Q: The target is an AsnC/Lrp ligand binding domain-containing transcription regulator from unclassified Nitrososphaerota.

Target sequence: MPTAFVLIKCEEGEEPRIMRKLAGTDWVREVKPTVGHYDLLTKVASPSVEQLNEVIEEIHGHDKVRSTQVLLKMNEITEAA

Starting antibody Fv, numbered sequentially along each chain: VH: EVQLVESGGGLVQPGGSLRLSCAASGFTSRPYISHWVRQAPGKGLEWLGEILDGYGVTDYADSVKGRFTISADTSKNTAYLQMNSLRAEDTAVYYCARLVFGSGGSSRFYWGQGTLVTVSS VL: DIQMTQSPSSLSASVGDRVTITCRASQDISKYLAWYQQKPGKAPKLLIYSASKLKSGVPSRFSGSGSGTDFTLTISSLQPEDFATYYCQQVWDDPLTFGQGTKVEIK

Co-folded model of the target and the binder:
Amino acid sequence: MPTAFVLIKCEEGEEPRIMRKLAGTDWVREVKPTVGHYDLLTKVASPSVEQLNEVIEEIHGHDKVRSTQVLLKMNEITEAA
Amino acid sequence: EVQLVESGGGLVQPGGSLRLSCAASGFTSRPYISHWVRQAPGKGLEWLGEILDGYGVTDYADSVKGRFTISADTSKNTAYLQMNSLRAEDTAVYYCARLVFGSGGSSRFYWGQGTLVTVSS
Amino acid sequence: DIQMTQSPSSLSASVGDRVTITCRASQDISKYLAWYQQKPGKAPKLLIYSASKLKSGVPSRFSGSGSGTDFTLTISSLQPEDFATYYCQQVWDDPLTFGQGTKVEIK
Repeated sequence: MPTAFVLIKCEEGEEPRIMRKLAGTDWVREVKPTVGHYDLLTKVASPSVEQLNEVIEEIHGHDKVRSTQVLLKMNEITEAA
Repeated sequence: EVQLVESGGGLVQPGGSLRLSCAASGFTSRPYISHWVRQAPGKGLEWLGEILDGYGVTDYADSVKGRFTISADTSKNTAYLQMNSLRAEDTAVYYCARLVFGSGGSSRFYWGQGTLVTVSS
Repeated sequence: DIQMTQSPSSLSASVGDRVTITCRASQDISKYLAWYQQKPGKAPKLLIYSASKLKSGVPSRFSGSGSGTDFTLTISSLQPEDFATYYCQQVWDDPLTFGQGTKVEIK
């Protein structure tokens, strides 16, 4: 199953709203707070690379997300279910 | 089994203050978001605000900004609603609700049974 | 704030009827809509999330559809236990506003 880890920089104080929106977003598997430059780390895993890229774009397009960085992207051959 | 239990409701005079608690048990996943929702007698549901437990960030509905404060005590697995400058229109059943992250999106939304707050002279 | 308008405010129906409730958002909320059932003296019960996804344990006679601004909850064959008030809620942006509710009553 194609998988990505995405770092998210939010507008200050908006992290709970972004976490809530991510909980309702398809293929978002985990969301954790971070320290440093980025505010959140999320794990995304989807049935296809096309869906994976669409979800990453959806995360980036949230109105209180300032920036995103794809930290790691695993290809389809690393998944087992 | 997961449970949310609200407490601290009761009768209070206009201008008074009251603190509600939402004790959670049986939850194993973190992080989570605690919400407060109220329902006036015979009326619809009104979202009041939220806090990410352990992160300390809050947000509020305009109707209660400046009067209500949401907080959490991670060690007690409990969220709080501090209500100040209470008015008759704040009379309602107050529910806490909790969103827990994981697979399945917002389907992990849990509700307590509510606690009644009556603001009357 | 995003306003949620439900229609109708109330309806009367018989067991076995198909019931349709609509919810309209004042702006595009994508699929970020939930439907709740509430009986008197009880907390709301989640039925549908993400506009169309059925919560585990909810009977399949309940279904949701829509995206953007127009959403529908359908009960395909009304049962005695389905007489309740139904609310939509947008979960797109704070404040997470509810519709005013739709009371479904026995005819």

A: Every effect described here is computed from predicted structures, and none has been confirmed by experiment.

Q: The first round makes heavy-chain Thr28→Ser and light-chain Trp92→Tyr. Thr28 has no steady target contact, while the Trp92 backbone hydrogen-bonds to target Lys21. Does this do anything to binding?

A: Not really, it's predicted to be neutral, so the starting design remains the running best. Tyr92 rests against Lys21, and Ser28 makes no steady contact. The pose shifts, and gains and losses elsewhere may cancel.

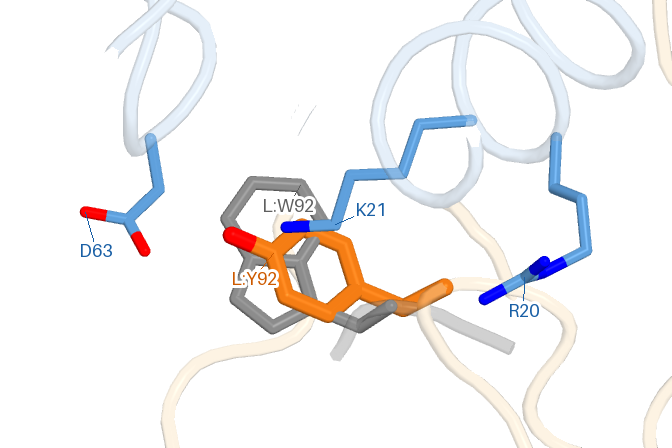
Light-chain Trp92→Tyr near target Arg20, Lys21 and Asp63, with the old side chain gray, the new one orange and the target blue. Dashes in these pictures mark polar contacts in a single prediction; only those that persist from model to model count as bonds in the text.

Q: Next come light-chain Val91→Tyr and Leu96→Phe. The Val91 backbone hydrogen-bonds to target Arg20, and Leu96 lies against that arginine. Is binding unchanged?

A: No, predicted binding goes down, and no reliable pose emerges. Two larger rings together may crowd Arg20.

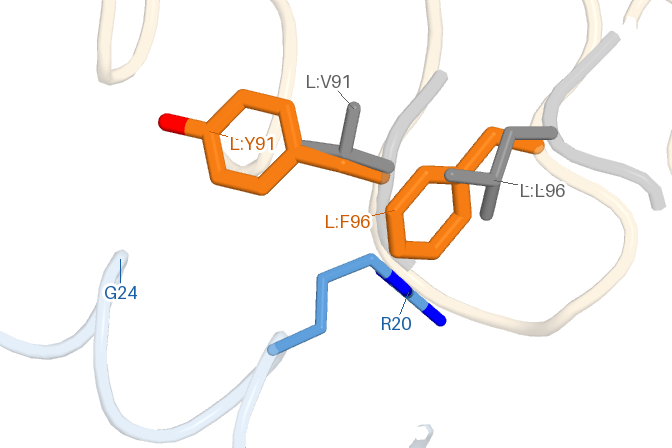
Light-chain Val91→Tyr and Leu96→Phe laid onto the earlier pose, with target Arg20 and Gly24.

Q: Heavy-chain Leu52 touches target Met19, and light-chain Leu96 touches target Arg20. Do Leu52→Pro and Leu96→Ser weaken or strengthen binding?

A: They weaken it greatly in the prediction, leaving the pose uncertain. Both probably take hydrophobic surface away from the target's helix, and proline may also distort CDR-H2.

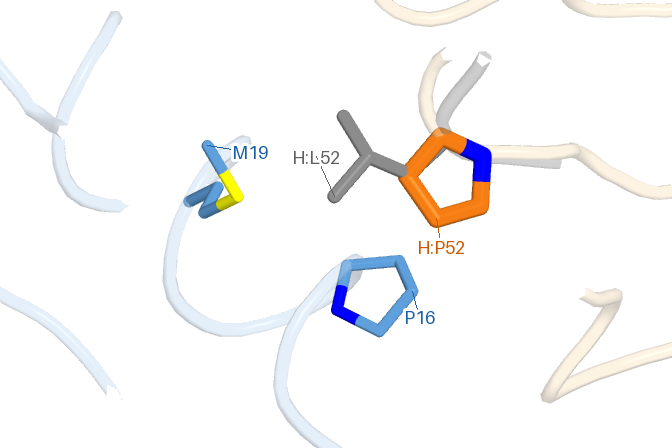
Heavy-chain Leu52→Pro laid onto the earlier pose, with target Pro16 and Met19.

Q: Heavy-chain Ile33 sits against target Met19 and Arg20, and heavy-chain Glu50 forms a salt bridge with Arg20. Would Ile33→Asp with Glu50→Asp bind weaker than the running best, or stronger?

A: Weaker, the prediction suggests, with no trustworthy pose. Asp33 would put charge beside a greasy methionine, and the shorter Asp50 may not reach Arg20.

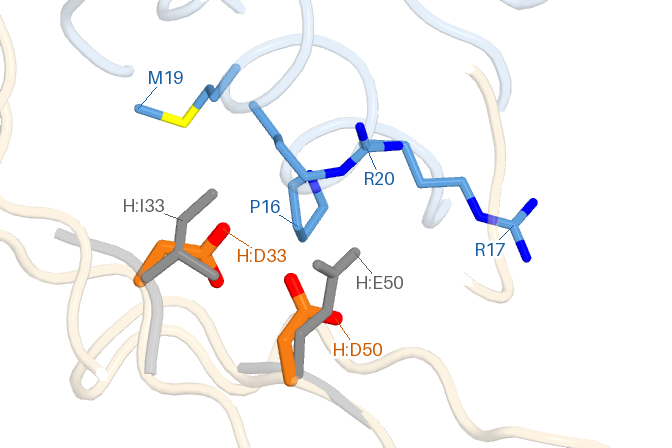
Heavy-chain Ile33→Asp and Glu50→Asp laid onto the earlier pose, with target Pro16, Arg17, Met19 and Arg20.

Q: Would heavy-chain Ile33→Leu and Asp53→Pro disrupt binding? Ile33 touches target Met19 and Arg20, while Asp53 has no lasting contact.

A: No, predicted binding looks undisturbed, and the running best stands. Leu33 meets target Pro16 and Arg20, and Pro53 stays free of the target. Leucine probably preserves the hydrophobic character needed here.

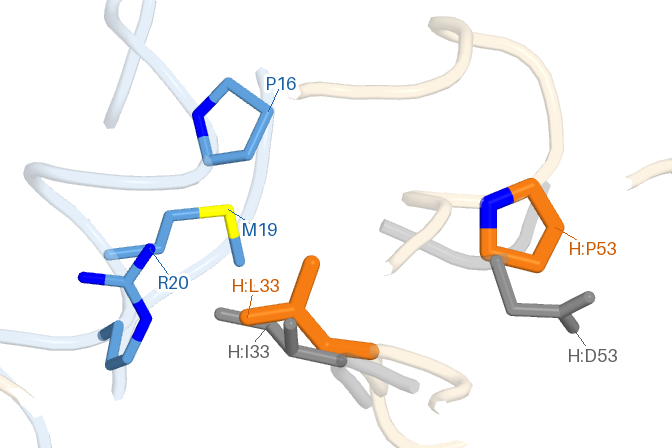
Heavy-chain Ile33→Leu and Asp53→Pro, with target Pro16, Met19 and Arg20.

Q: Heavy-chain Asp59 forms a salt bridge with target Arg17, and light-chain Asp93 grazes Arg17 and Arg20. Do Asp59→Ser and Asp93→Arg affect binding at all?

A: Yes, they are predicted to weaken it sharply, and the pose becomes unreliable. Removing two acids and adding a positive charge probably works against these target arginines.

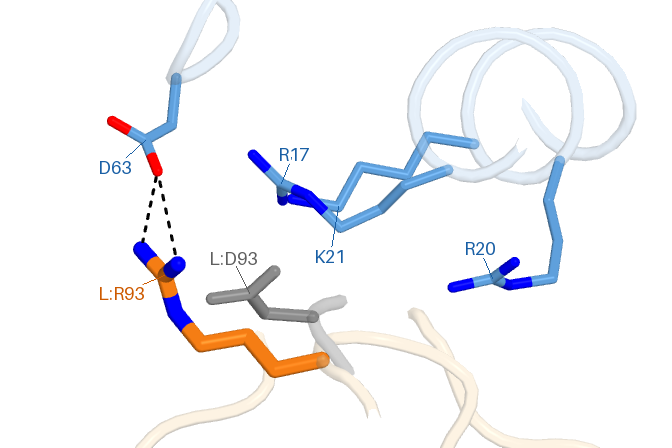
Light-chain Asp93→Arg, with target Arg17, Arg20, Lys21 and Asp63.

Q: Light-chain Lys31 makes a salt bridge with target Glu58, and light-chain Leu96 leans on target Arg20. Do Lys31→Glu and Leu96→Tyr leave binding unchanged?

A: Yes, it's about the same as modelled, so neither is kept. The pose is different, though: Glu31 has no steady partner, and Tyr96 hydrogen-bonds to target Lys73 and touches Met74. That says little about how tyrosine suits the original site.

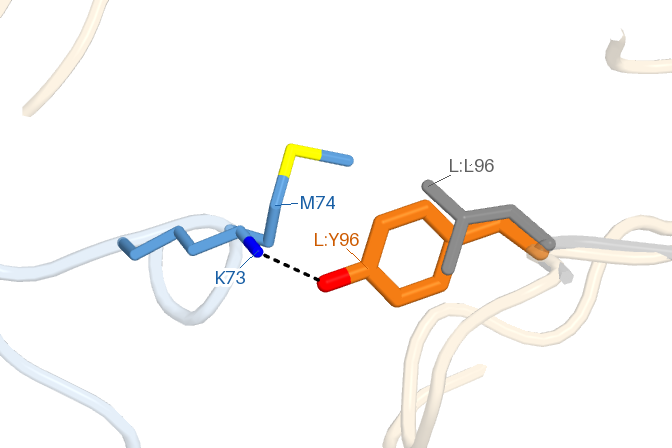
Light-chain Leu96→Tyr, with the old binder laid onto the new pose beside target Lys73 and Met74.

Q: Heavy-chain Pro31 only brushes target Val31, and heavy-chain Tyr55 rests on target Pro33. Do Pro31→Val and Tyr55→Lys weaken or strengthen binding?

A: They strengthen predicted binding greatly, making this the running best. The new valine touches target Lys32. Lys55 keeps the Pro33 contact, forms a salt bridge with target Asp39 and hydrogen-bonds to the backbone of target Thr34 and Asp39. Its long, charged side chain seems suited to this site, though the valine may contribute. Heavy-chain Gly104 also gains a backbone hydrogen bond with target Arg29.

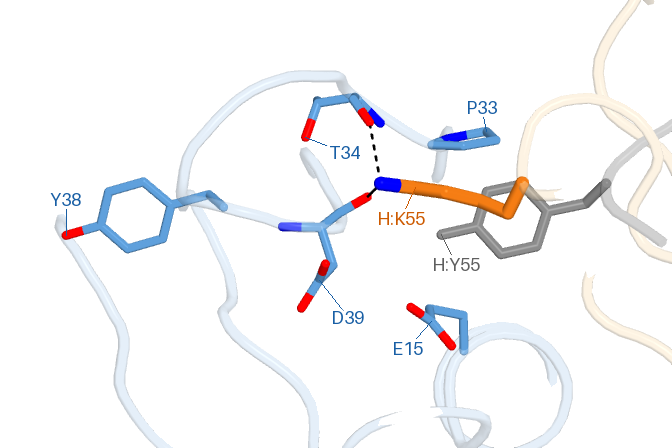
Heavy-chain Tyr55→Lys, with target Glu15, Pro33, Thr34, Tyr38 and Asp39.

Q: Now come heavy-chain Arg30→Ser, Val31→Pro and Gly54→Glu. Of the old residues, only the valine has a steady contact, with target Lys32. Would this bind weaker than the running best, or stronger?

A: Stronger, by the prediction, and all three carry forward. The restored Pro31 touches target Lys32 and Pro33, Glu54 also reaches Pro33, and Ser30 has no steady contact. Fuller coverage of this target strand may explain the gain. Valine was evidently not essential, which points to Lys55 in the previous round.

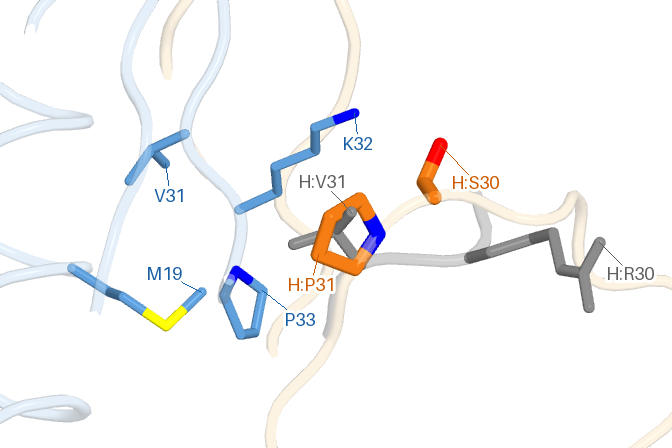
Heavy-chain Val31→Pro and Arg30→Ser, with target Met19, Val31, Lys32 and Pro33.

Q: Heavy-chain Lys55 now engages target Glu15, Pro33, Thr34 and Asp39, while light-chain Lys53 has no steady partner. Would Lys55→Tyr and Lys53→Ser disrupt binding?

A: Yes, predicted binding is badly disrupted. Tyr55 keeps only Pro33, and Ser53 has no steady contact. Losing the Asp39 salt bridge and Thr34 hydrogen bond is the likeliest cause.

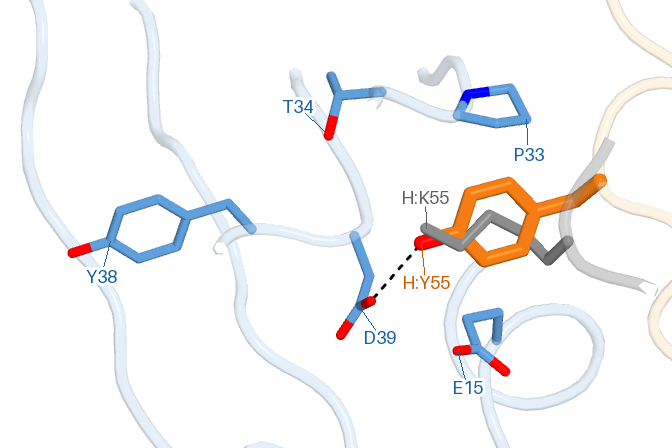
Heavy-chain Lys55→Tyr, with target Glu15, Pro33, Thr34, Tyr38 and Asp39.

Q: Heavy-chain Ser29 makes no lasting contact, and heavy-chain Leu99 lies against target Arg20. Do Ser29→Asp and Leu99→Glu do anything to binding?

A: Yes, they strengthen it in the prediction, and both join the running best. Glu99 still lies along Arg20 but adds a salt bridge, while Asp29 stays off the target. Heavy-chain Ser106 gains a backbone hydrogen bond with target Ala23. The extra charge pairing probably helps, though it isn't tested alone.

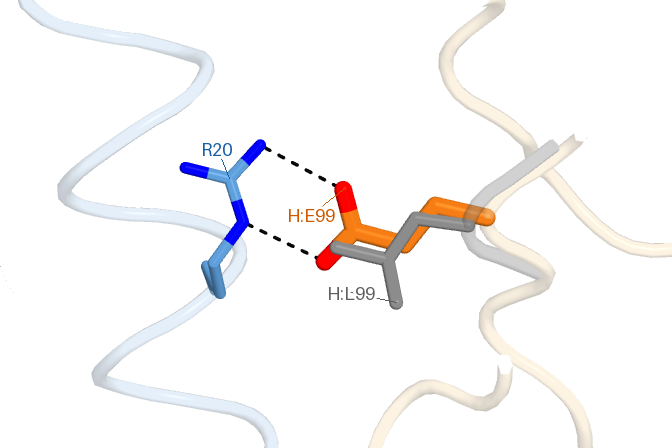
Heavy-chain Leu99→Glu, with target Arg20.

Q: In CDR-H3, heavy-chain Gly105 skims target Ala23, Val28 and Arg29, and Ser107 skims target Arg20 and Ala23. Is binding unchanged by Gly105→Thr and Ser107→Ala?

A: Yes, it's essentially unchanged in the prediction, and neither is adopted. Thr105 has no steady contact, and Ala107 just grazes Ala23. The Ser106 hydrogen bond disappears, so this edge of the interface seems forgiving.

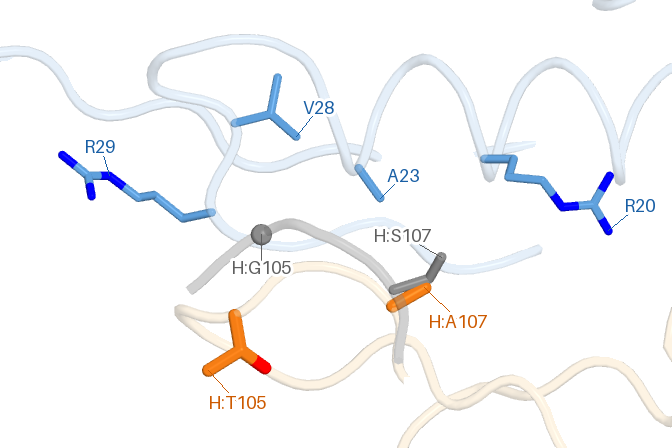
Heavy-chain Gly105→Thr and Ser107→Ala, with target Arg20, Ala23, Val28 and Arg29.

Q: Heavy-chain Glu99 forms a salt bridge with target Arg20, and light-chain Asp93 now forms one with target Arg17. Do Glu99→Gly and Asp93→Pro weaken or strengthen binding?

A: They are expected to weaken it severely. Neither new residue holds a contact, and the backbone hydrogen bonds from CDR-H3 to target Arg29 and Ala23 vanish. Salt bridges gained elsewhere apparently cannot replace the two acids.

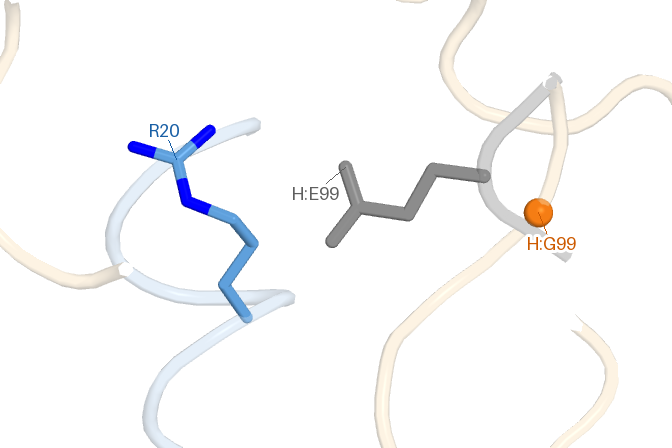
Heavy-chain Glu99→Gly, with target Arg20.

Q: Heavy-chain Ile33 now touches target Pro16, and light-chain Asp93 pairs with target Arg17. Would Ile33→Lys with Asp93→Gly bind weaker than the running best, or stronger?

A: Much weaker, as modelled, with no dependable pose. Lysine would bring positive charge to a hydrophobic spot near target Arg20, while glycine gives up a salt bridge. Either could be responsible.

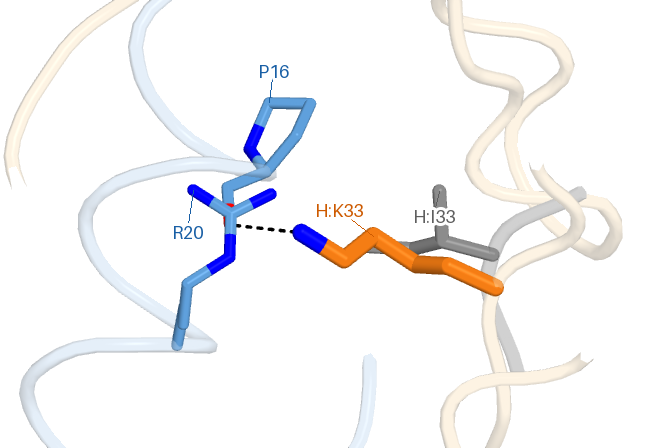
Heavy-chain Ile33→Lys, with target Pro16 and Arg20.

Q: Heavy-chain Pro31 sits on target Lys32 and Pro33. Light-chain Tyr32 touches target Lys21 and Gly24 and hydrogen-bonds to the Lys21 backbone. Would Pro31→Met and Tyr32→Trp disrupt binding?

A: Yes, predicted binding falls steeply. Met31 meets target Glu30 and Val31 instead, Trp32 keeps only Gly24, and both CDR-H3 backbone hydrogen bonds go. The larger side chains may unseat the neighboring loop.

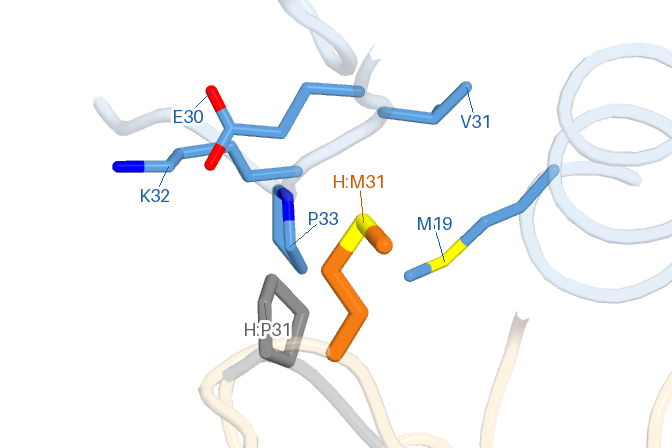
Heavy-chain Pro31→Met, with target Met19, Glu30, Val31, Lys32 and Pro33.

Q: Do light-chain Tyr32→Phe and Leu96→Phe affect binding at all? Tyr32 holds target Lys21 and Gly24, and Leu96 touches target Arg20.

A: Yes, they weaken it in the prediction. Phe32 still touches Lys21 but loses Gly24 and the hydrogen bond, presumably for want of a hydroxyl. Phe96 stays against Arg20, yet light-chain Asp94 loses its salt bridge there, so both changes may cost something.

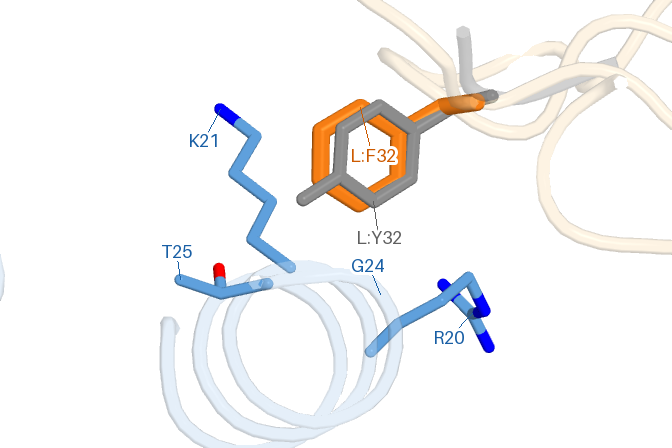
Light-chain Tyr32→Phe, with target Arg20, Lys21, Gly24 and Thr25.

Q: Heavy-chain Leu52 covers target Glu15, Pro16 and Met19, and heavy-chain Lys55 engages target Glu15, Pro33, Thr34 and Asp39. Do Leu52→Val and Lys55→Trp leave binding unchanged?

A: No, predicted binding goes far down. Val52 reaches only Pro16, and Trp55 touches Glu15 and Pro33 without the salt bridge or hydrogen bond. Valine seems too short, and tryptophan, like tyrosine, lacks lysine's charge.

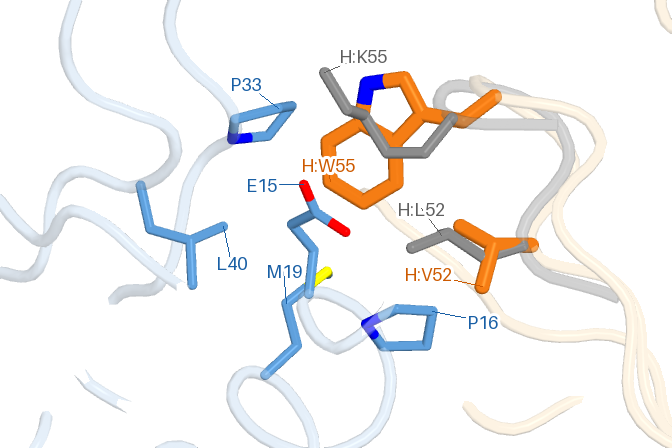
Heavy-chain Lys55→Trp and Leu52→Val, with the old binder laid onto the new pose beside target Glu15, Pro16, Met19, Pro33 and Leu40.

Q: Which design is best overall?

A: The one from round eleven, predicted to bind far better than the start. It carries heavy-chain Ser29→Asp, Arg30→Ser, Gly54→Glu, Tyr55→Lys and Leu99→Glu, with the light chain unaltered.

Final sequence: VH: EVQLVESGGGLVQPGGSLRLSCAASGFTDSPYISHWVRQAPGKGLEWLGEILDEKGVTDYADSVKGRFTISADTSKNTAYLQMNSLRAEDTAVYYCAREVFGSGGSSRFYWGQGTLVTVSS VL: DIQMTQSPSSLSASVGDRVTITCRASQDISKYLAWYQQKPGKAPKLLIYSASKLKSGVPSRFSGSGSGTDFTLTISSLQPEDFATYYCQQVWDDPLTFGQGTKVEIK

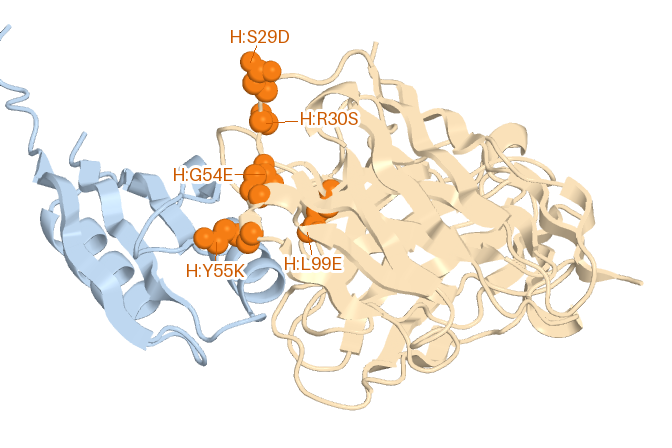
The whole final complex, with the target pale blue, the binder pale orange and side chains that differ from the start as orange spheres.

Q: What does this target want from a binder?

A: The predictions favor acids around its helical arginines: heavy-chain Glu50 and Glu99 and light-chain Asp94 for target Arg20, and light-chain Asp93 for target Arg17. They also favor lysine at heavy-chain 55, reaching target Asp39 and the Thr34 backbone.

Hydrophobic side chains suit the surface between these charges: heavy-chain Ile33 and Leu52 over target Pro16, Leu52 and Phe101 over target Met19, and light-chain Leu96 against Arg20. Compact heavy-chain Pro31 fits target Lys32 and Pro33, light-chain Tyr32 offers a hydroxyl to the target Lys21 backbone, and heavy-chain Gly104 bonds backbone to backbone with target Arg29.

Since changes always came together, individual blame is inferred. Still, the predictions argue against charge at heavy-chain 33, shorter residues at heavy-chain 52, aromatics at heavy-chain 55, replacing light-chain Tyr32, and removing the acids that face the target's arginines.